# Recognising a mixed acidic and nonpolar surface on YbeY

The site considered here on endoribonuclease YbeY from Acetoanaerobium sets nonpolar side chains among carboxylates and exposed backbone groups. A nanobody must cover the nonpolar patch while compensating its polar neighbours for the water they lose.

Target sequence: MLQLLFENDSNYIPANDLLKMLESVMLKSLELEGVAKEVEISLTFTTDELIKEINSKHRNIDKATDVLSFPMYEKQELSDINTSISNFPVALGDIVVSVERTFSQAEEYGHSFEREMAFLVCHSMFHLLGYDHMTKQEEGLMMEKQNKVLEALGINR

Starting nanobody: QGQLVESGGGLVQPGGSLRLSCADAGSTSGISSMAWYRQAPGKERELVARISVLGRTSYADFVKGRFTISRDNAKSTLYLQMNSLKPEDTAMYYCARFDRWGGRVDRYWGQGTRVTVSA

Co-folded model of the target and the binder:
Amino acid sequence: MLQLLFENDSNYIPANDLLKMLESVMLKSLELEGVAKEVEISLTFTTDELIKEINSKHRNIDKATDVLSFPMYEKQELSDINTSISNFPVALGDIVVSVERTFSQAEEYGHSFEREMAFLVCHSMFHLLGYDHMTKQEEGLMMEKQNKVLEALGINR
Amino acid sequence: QGQLVESGGGLVQPGGSLRLSCADAGSTSGISSMAWYRQAPGKERELVARISVLGRTSYADFVKGRFTISRDNAKSTLYLQMNSLKPEDTAMYYCARFDRWGGRVDRYWGQGTRVTVSA
Repeated sequence: MLQLLFENDSNYIPANDLLKMLESVMLKSLELEGVAKEVEISLTFTTDELIKEINSKHRNIDKATDVLSFPMYEKQELSDINTSISNFPVALGDIVVSVERTFSQAEEYGHSFEREMAFLVCHSMFHLLGYDHMTKQEEGLMMEKQNKVLEALGINR
Repeated sequence: QGQLVESGGGLVQPGGSLRLSCADAGSTSGISSMAWYRQAPGKERELVARISVLGRTSYADFVKGRFTISRDNAKSTLYLQMNSLKPEDTAMYYCARFDRWGGRVDRYWGQGTRVTVSA
């Protein structure tokens, strides 16, 4: 189960179908990783200007990412999540996405805005789930899992 | 290097109030995620309240509206206002800051402040 805290700091007004699709991406990612507990995730749509300000203050995230991920757990910590006796939602972390960058990347890559947003949210979900892409092996594994989620939801088409 | 220093703990009667403070001398951004955790003797450390990077708050179910987390970015200080305290709130309370990039988490803990709720 997912408790989604959504905030929109942009001028874009997402359709309900987009938000439902993004929630499905998050839920499928949790299912794929075996997370049975209720989790809380914060999702913020923002602008290039605001995300650049956040990114510049966090120098280790300034590598031109269109999304920022702020996980609260490393992967090893998450392996014990289902055995916890706590009944409150697990706060997994925060996702901040630039809507403007998402539009421009969708145009550049030749696919819909909705497809690009789903990819960015899915990518960020796997960061919240403790994955990274510091090596080619990590990058390959992370991409494989992201593709599984998107294929299961029929988003590639 | 950031240092987290908690204060405001103490002995209080059931139904009483305490305000915990966490001074974060190492933070320069004010956009880190921060949280309060607690650990009672013989139990796992558990989340009490969280404030996200963009200022959204969330609470463990056992809080039931009794506690309020807040942050004063100008003072680099995190607060936990604790009202209607119960004996089961007796624990060591820890402040945490989550500095991270990519999929890695640099988690910073304070030394803790003790809260004892007893008649």

All structures are computed, and differences in binding reflect a model's assessment of each interface, not measurements. Numbering runs sequentially along each chain, without an antibody scheme. Every change is made to the binder's parent sequence, meaning the best design so far.

## Design 1: Arg100→Ile

With Arg100→Ile in CDR3, the binder's hold is predicted to stay about the same. Arginine rests against target Pro71, and isoleucine also reaches Phe70. Polar contacts lost elsewhere may offset this packing, and the change is not kept.

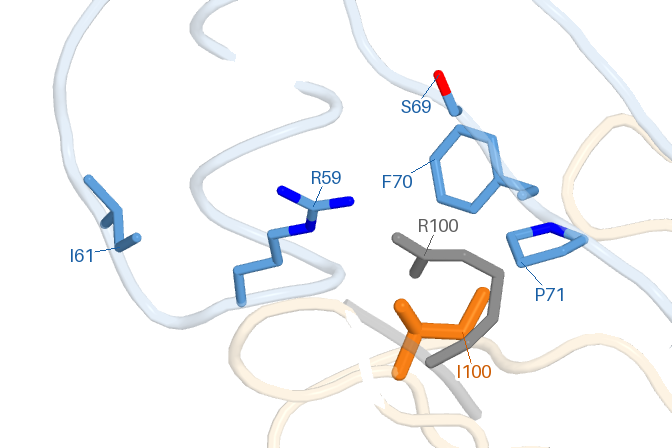
Arg100→Ile is shown with the old side chain gray, the new one orange and target residues, including Phe70 and Pro71, blue. Only one of the repeated predictions is pictured each time, with dashes for its possible hydrogen bonds; the text goes by what most predictions agree on, which may be fewer bonds.

## Design 2: Ile31→Asp, Gly103→Asn, Arg104→Thr

This variant combines Ile31→Asp in CDR1 with Gly103→Asn and Arg104→Thr in CDR3, and its predicted binding is weaker. In the parent sequence, Ile31 lies against target Ile54 and Lys57, the Gly103 backbone hydrogen-bonds to target Asp132, and Arg104 grazes that aspartate. The variant cannot be placed reliably, so the cause stays open.

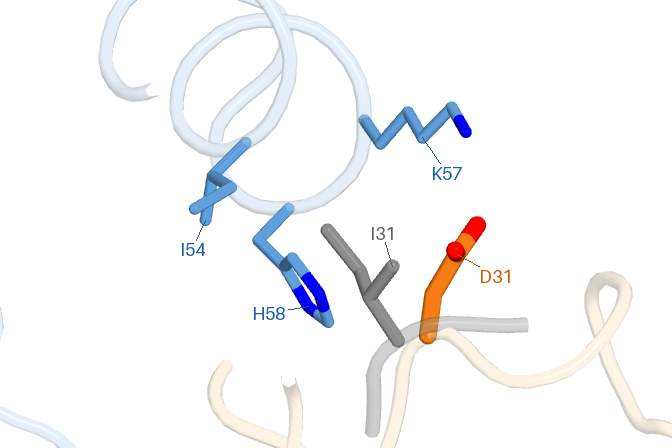
Ile31→Asp appears beside target Ile54, Lys57 and His58.

## Design 3: Arg56→Thr, Gly102→Pro, Arg107→Tyr

The variant carrying Arg56→Thr, Gly102→Pro and Arg107→Tyr looks like a worse binder in the model. Arg56 in CDR2 and Arg107 in CDR3 originally bond to the target backbone and pair with target Glu7 and Glu77, respectively, while binder Gly102 makes only glancing contact. Losing those charges could matter, but the new geometry is uncertain and no change is isolated.

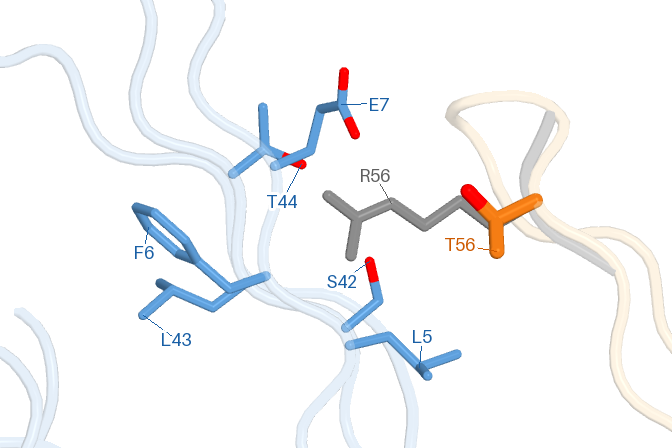
Arg56→Thr is overlaid on the parent's pose near target Leu5, Phe6 and Glu7.

## Design 4: Arg100→Tyr

With Arg100→Tyr, the nanobody is expected to bind far more avidly. Tyrosine retains the contact with target Pro71, adds Phe70 and hydrogen-bonds to the Pro71 backbone. A ring with a polar tip plausibly suits this patch, though a new backbone bond between binder Gly102 and target His58 may contribute. This becomes the parent sequence.

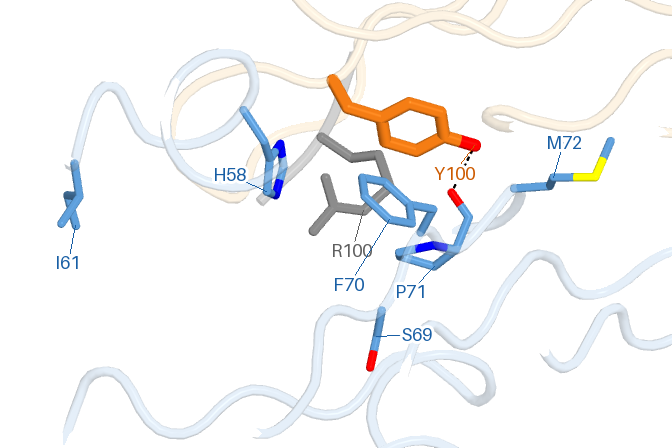
Arg100→Tyr is drawn with target His58, Phe70 and Pro71.

## Design 5: Arg107→Lys

When Arg107→Lys is present, the predicted grip holds steady. Lysine preserves the salt bridge to target Glu77 but gives up arginine's links to Glu74 and the Met72 backbone, suggesting that the Glu77 pairing matters most. The parent sequence keeps arginine.

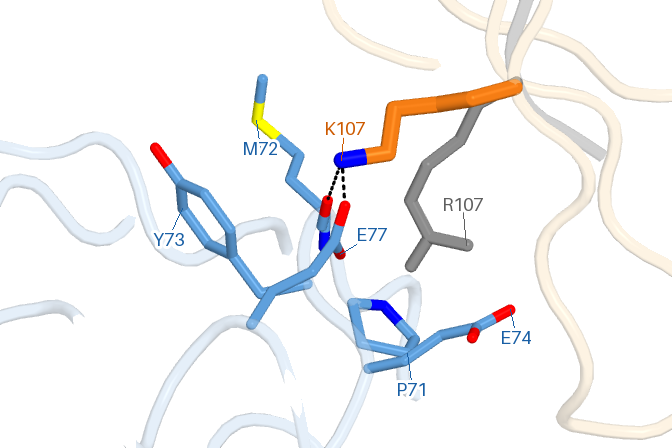
Arg107→Lys appears with target Met72, Glu74 and Glu77.

## Design 6: Ile31→Leu, Leu54→Thr, Tyr100→Lys

Here Ile31→Leu, Leu54→Thr and Tyr100→Lys are assessed together, and computed binding is far weaker. Binder position 31 loses target Ile54, His58 and Phe70, position 54 in CDR2 loses target Thr44 and Ile54, and position 100 keeps only its packing against target Pro71. Reduced nonpolar coverage is a likely cause, but the blame cannot be apportioned.

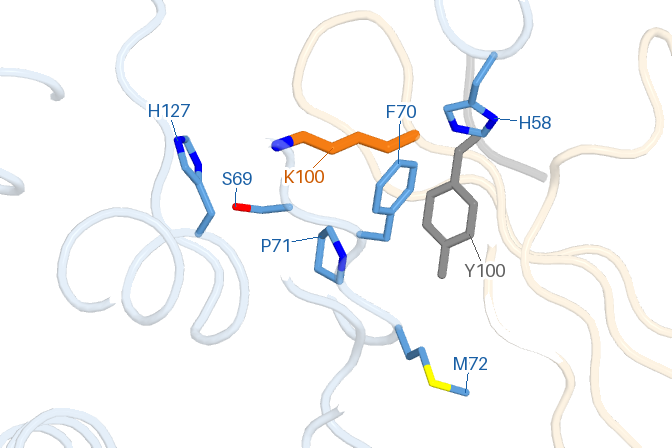
Tyr100→Lys is shown near target Phe70 and Pro71.

## Design 7: Arg107→Met

The Arg107→Met variant is modelled as a far worse binder, with no dependable placement on the target. Methionine is long and flexible but uncharged, and probably fails because it cannot replace arginine's salt bridges to target Glu74 and Glu77.

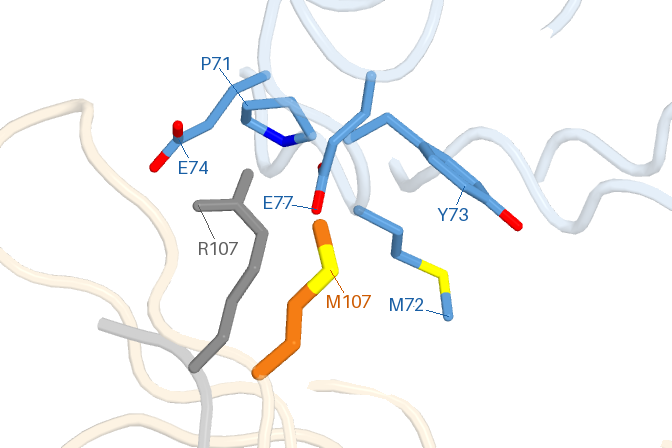
Arg107→Met is drawn with target Met72, Glu74 and Glu77.

## Design 8: Gly103→His

With Gly103→His, the model suggests, the nanobody may well bind just as before. Glycine only brushes target His58, whereas histidine meets target His127 and hydrogen-bonds to it. Binder Val53 loses its contacts with target Asp94, however, perhaps cancelling the gain. Glycine stays.

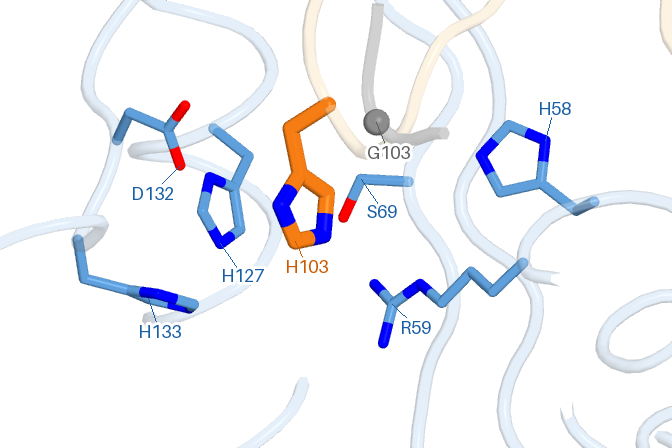
Gly103→His appears among target His58, Ser69 and His127.

## Design 9: Arg50→Leu, Ser58→Thr, Phe98→Tyr

Given Arg50→Leu and Ser58→Thr in CDR2 and Phe98→Tyr in CDR3, the hold is predicted to loosen. Thr58 still hydrogen-bonds to target Glu40, and Tyr98 still touches target Met72. Leu50 forfeits the salt bridges to target Glu40 and Asp94, making it the likeliest cause, although the changes come together and the binder shifts.

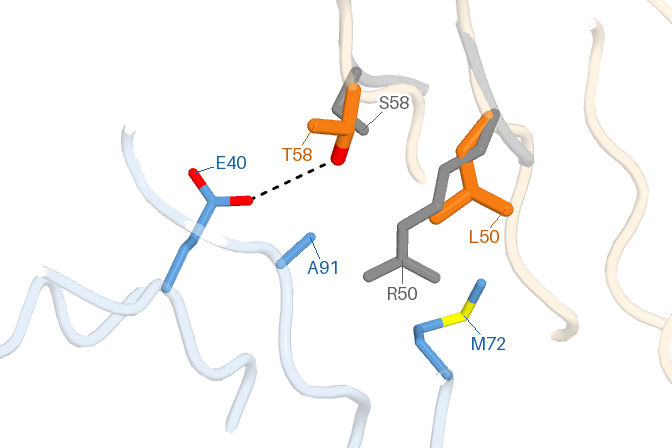
Arg50→Leu and Ser58→Thr are shown near target Glu40, Met72 and Ala91, with the old binder overlaid on the new pose.

## Design 10: Ser33→Gln

For Ser33→Gln in CDR1, predicted binding is weaker than that of the parent sequence. Serine has no consistent partner, and glutamine merely skims target Pro71, Met72 and Asp94. The binder moves, possibly to accommodate the longer side chain, and loses hydrogen bonds from its Tyr37 and Arg50 to target Tyr73 and Gly93.

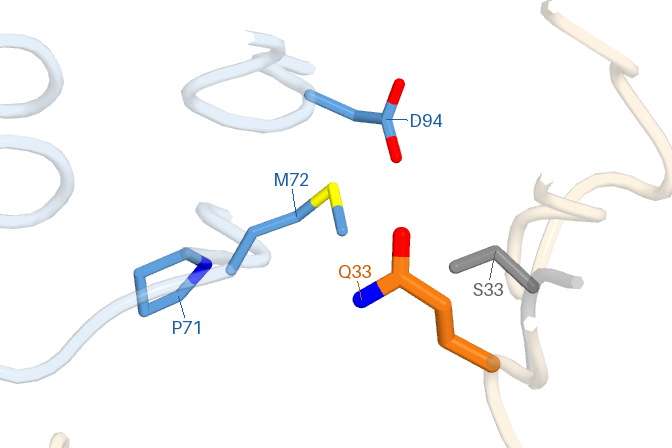
Ser33→Gln is drawn beside target Pro71, Met72 and Asp94.

## Design 11: Ser52→Asn

The Ser52→Asn variant looks like a better binder in the prediction. This CDR2 serine scarcely reaches target Asp94, while asparagine rests against it and hydrogen-bonds to target Ser42. The amide's extra reach seems to outweigh a lost bond from the binder's Val53 backbone to that aspartate. Asn52 joins Tyr100 in the parent sequence.

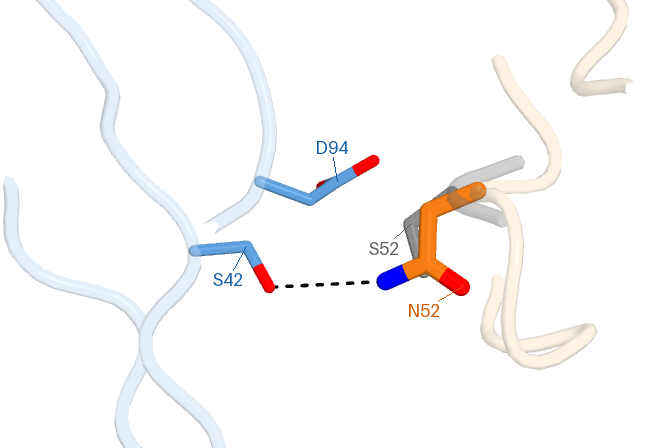
Ser52→Asn appears with target Ser42 and Asp94.

## Design 12: Arg50→Ser

With Arg50→Ser, the nanobody is expected to bind less avidly. Arginine bridges target Glu40 and Asp94 and lies against Met72, but serine makes no lasting contact. As with leucine here, the missing positive charge is a plausible explanation.

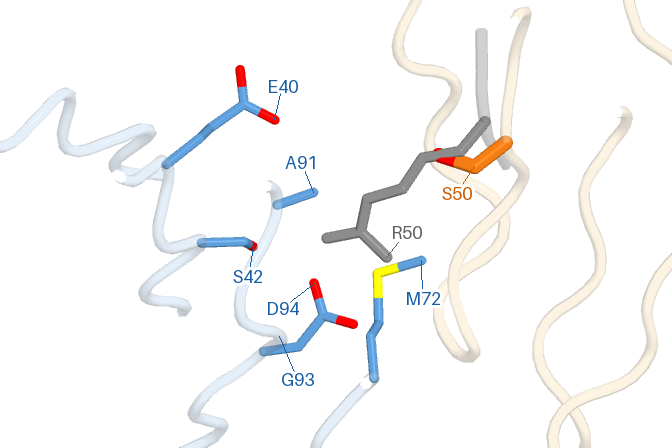
Arg50→Ser is shown with target Glu40, Met72 and Asp94.

## Design 13: Ile31→Asp

With Ile31→Asp alone, the predicted hold is about unchanged. Packing against target Ile54, Lys57, His58 and Phe70 gives way to a salt bridge with Lys57, apparently an even trade. Isoleucine is retained.

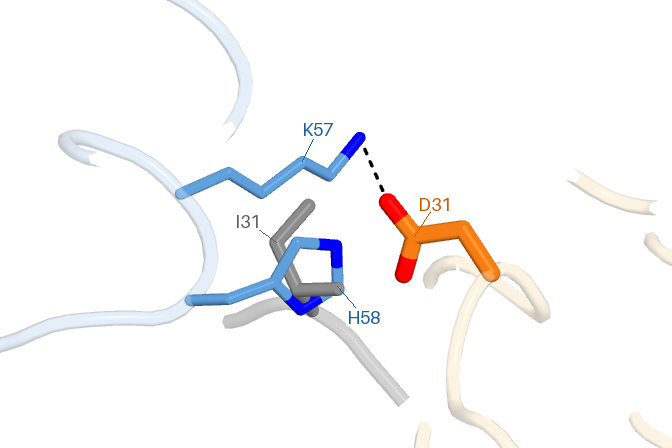
Ile31→Asp appears near target Lys57 and His58, with the old binder superimposed on the new pose.

## Design 14: Tyr100→Gln

The change assessed here is Tyr100→Gln, and computed binding is on par with the parent sequence. Glutamine still covers target Phe70 and Pro71 and hydrogen-bonds to their backbone, while its own backbone bonds to target His58. The ring thus seems dispensable in this background, although tyrosine stays.

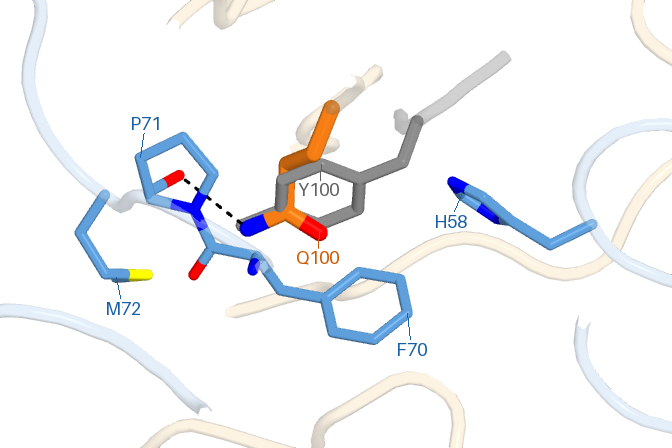
Tyr100→Gln is drawn with target His58, Phe70 and Pro71.

## Design 15: Tyr100→Ala

The Tyr100→Ala variant looks neither better nor worse in the model. Alanine loses the hydrogen bond to target Pro71 yet touches both it and Phe70. New bonds from the binder backbone to target Lys57 and His58 may compensate. The parent sequence stands.

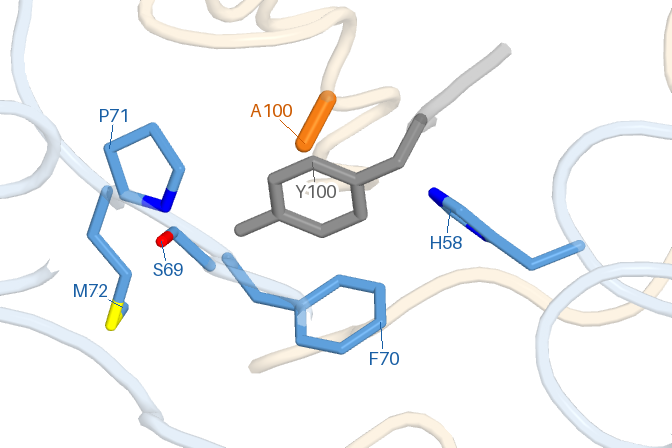
Tyr100→Ala appears beside target His58, Phe70 and Pro71.

## Design 16: Tyr100→Met

With Tyr100→Met, the nanobody is predicted to bind far less avidly. Methionine contacts target Phe70 and, through its backbone, His58, but loses Pro71, which tyrosine, glutamine and alanine all touch. That may contribute, though the contacts do not fully explain so large a drop.

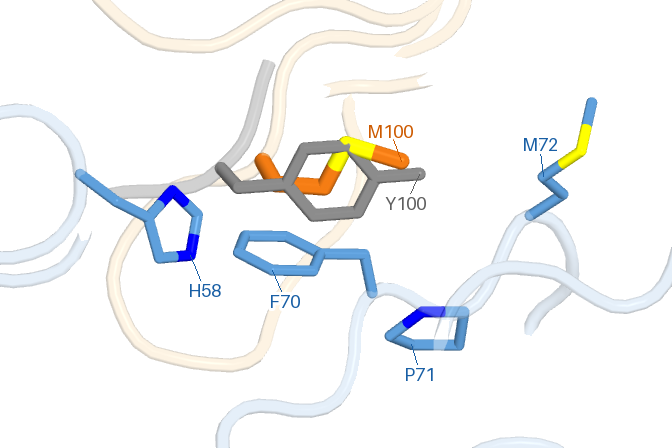
Tyr100→Met is shown near target His58, Phe70 and Pro71.

## Design 17: Arg107→Phe

Once Arg107→Phe is present, the hold is expected to loosen greatly. No trustworthy bound arrangement emerges, but a phenyl ring can reproduce neither arginine's salt bridge to target Glu77 nor its hydrogen bond to the Met72 backbone. This again suggests a need for positive charge.

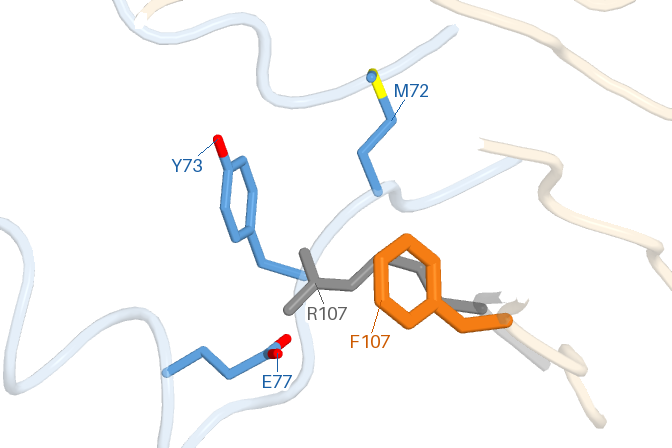
Arg107→Phe is overlaid on the parent's pose beside target Met72, Tyr73 and Glu77.

## Design 18: Ser33→Gln, Gly103→His, Arg107→Lys

This variant combines Ser33→Gln, Gly103→His and Arg107→Lys, and its predicted binding is stronger. Gln33 lightly touches target Met72 and Asp94, His103 adds packing against target Ser69 and His127, and Lys107 preserves arginine's bonds to target Met72 and Glu77. The binder backbone also gains hydrogen bonds to target His58 and Glu74.

Singly, before Asn52 is present, the first change is unfavourable and the others neutral, so the gain seems to depend on combination or background. All three are carried forward.

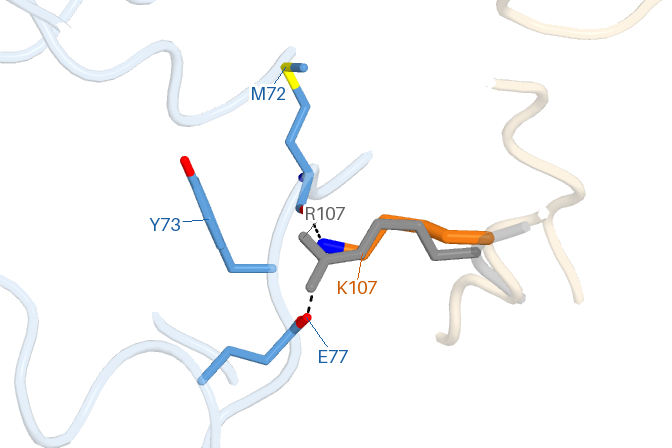
Arg107→Lys is drawn with target Met72, Tyr73 and Glu77.

## What this site asks of a binder

Design 18 ranks highest, with predicted binding far stronger than the starting nanobody's. It carries Ser33→Gln, Ser52→Asn, Arg100→Tyr, Gly103→His and Arg107→Lys.

Final sequence: QGQLVESGGGLVQPGGSLRLSCADAGSTSGISQMAWYRQAPGKERELVARINVLGRTSYADFVKGRFTISRDNAKSTLYLQMNSLKPEDTAMYYCARFDYWGHRVDKYWGQGTRVTVSA

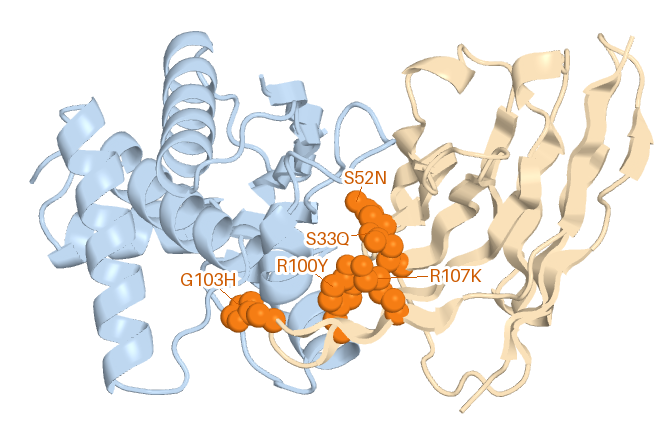
The final complex shows the target in pale blue and the binder in pale orange, with side chains that differ from the start as orange spheres.

The predictions favour positive charges facing the target's carboxylates: arginine at binder position 50 for target Asp94, and arginine or lysine at 107 for target Glu77. Asparagine is preferred to serine at binder position 52, where it also reaches target Asp94.

Nonpolar coverage comes from binder Val53, Leu54, Phe98 and Tyr100. Tyrosine at 100, against target Phe70 and Pro71, gives the largest predicted gain, although glutamine and alanine match it once Asn52 is present. Binder position 31 accepts isoleucine or aspartate, while Gln33 and His103 show a benefit only as part of a combination.

The predictions disfavour uncharged hydrophobic residues at 107, removal of Arg50, methionine at 100, and thinning the packing at 31, 54 and 100 together. They favour a binder that covers the nonpolar patch while keeping its charged partners in place.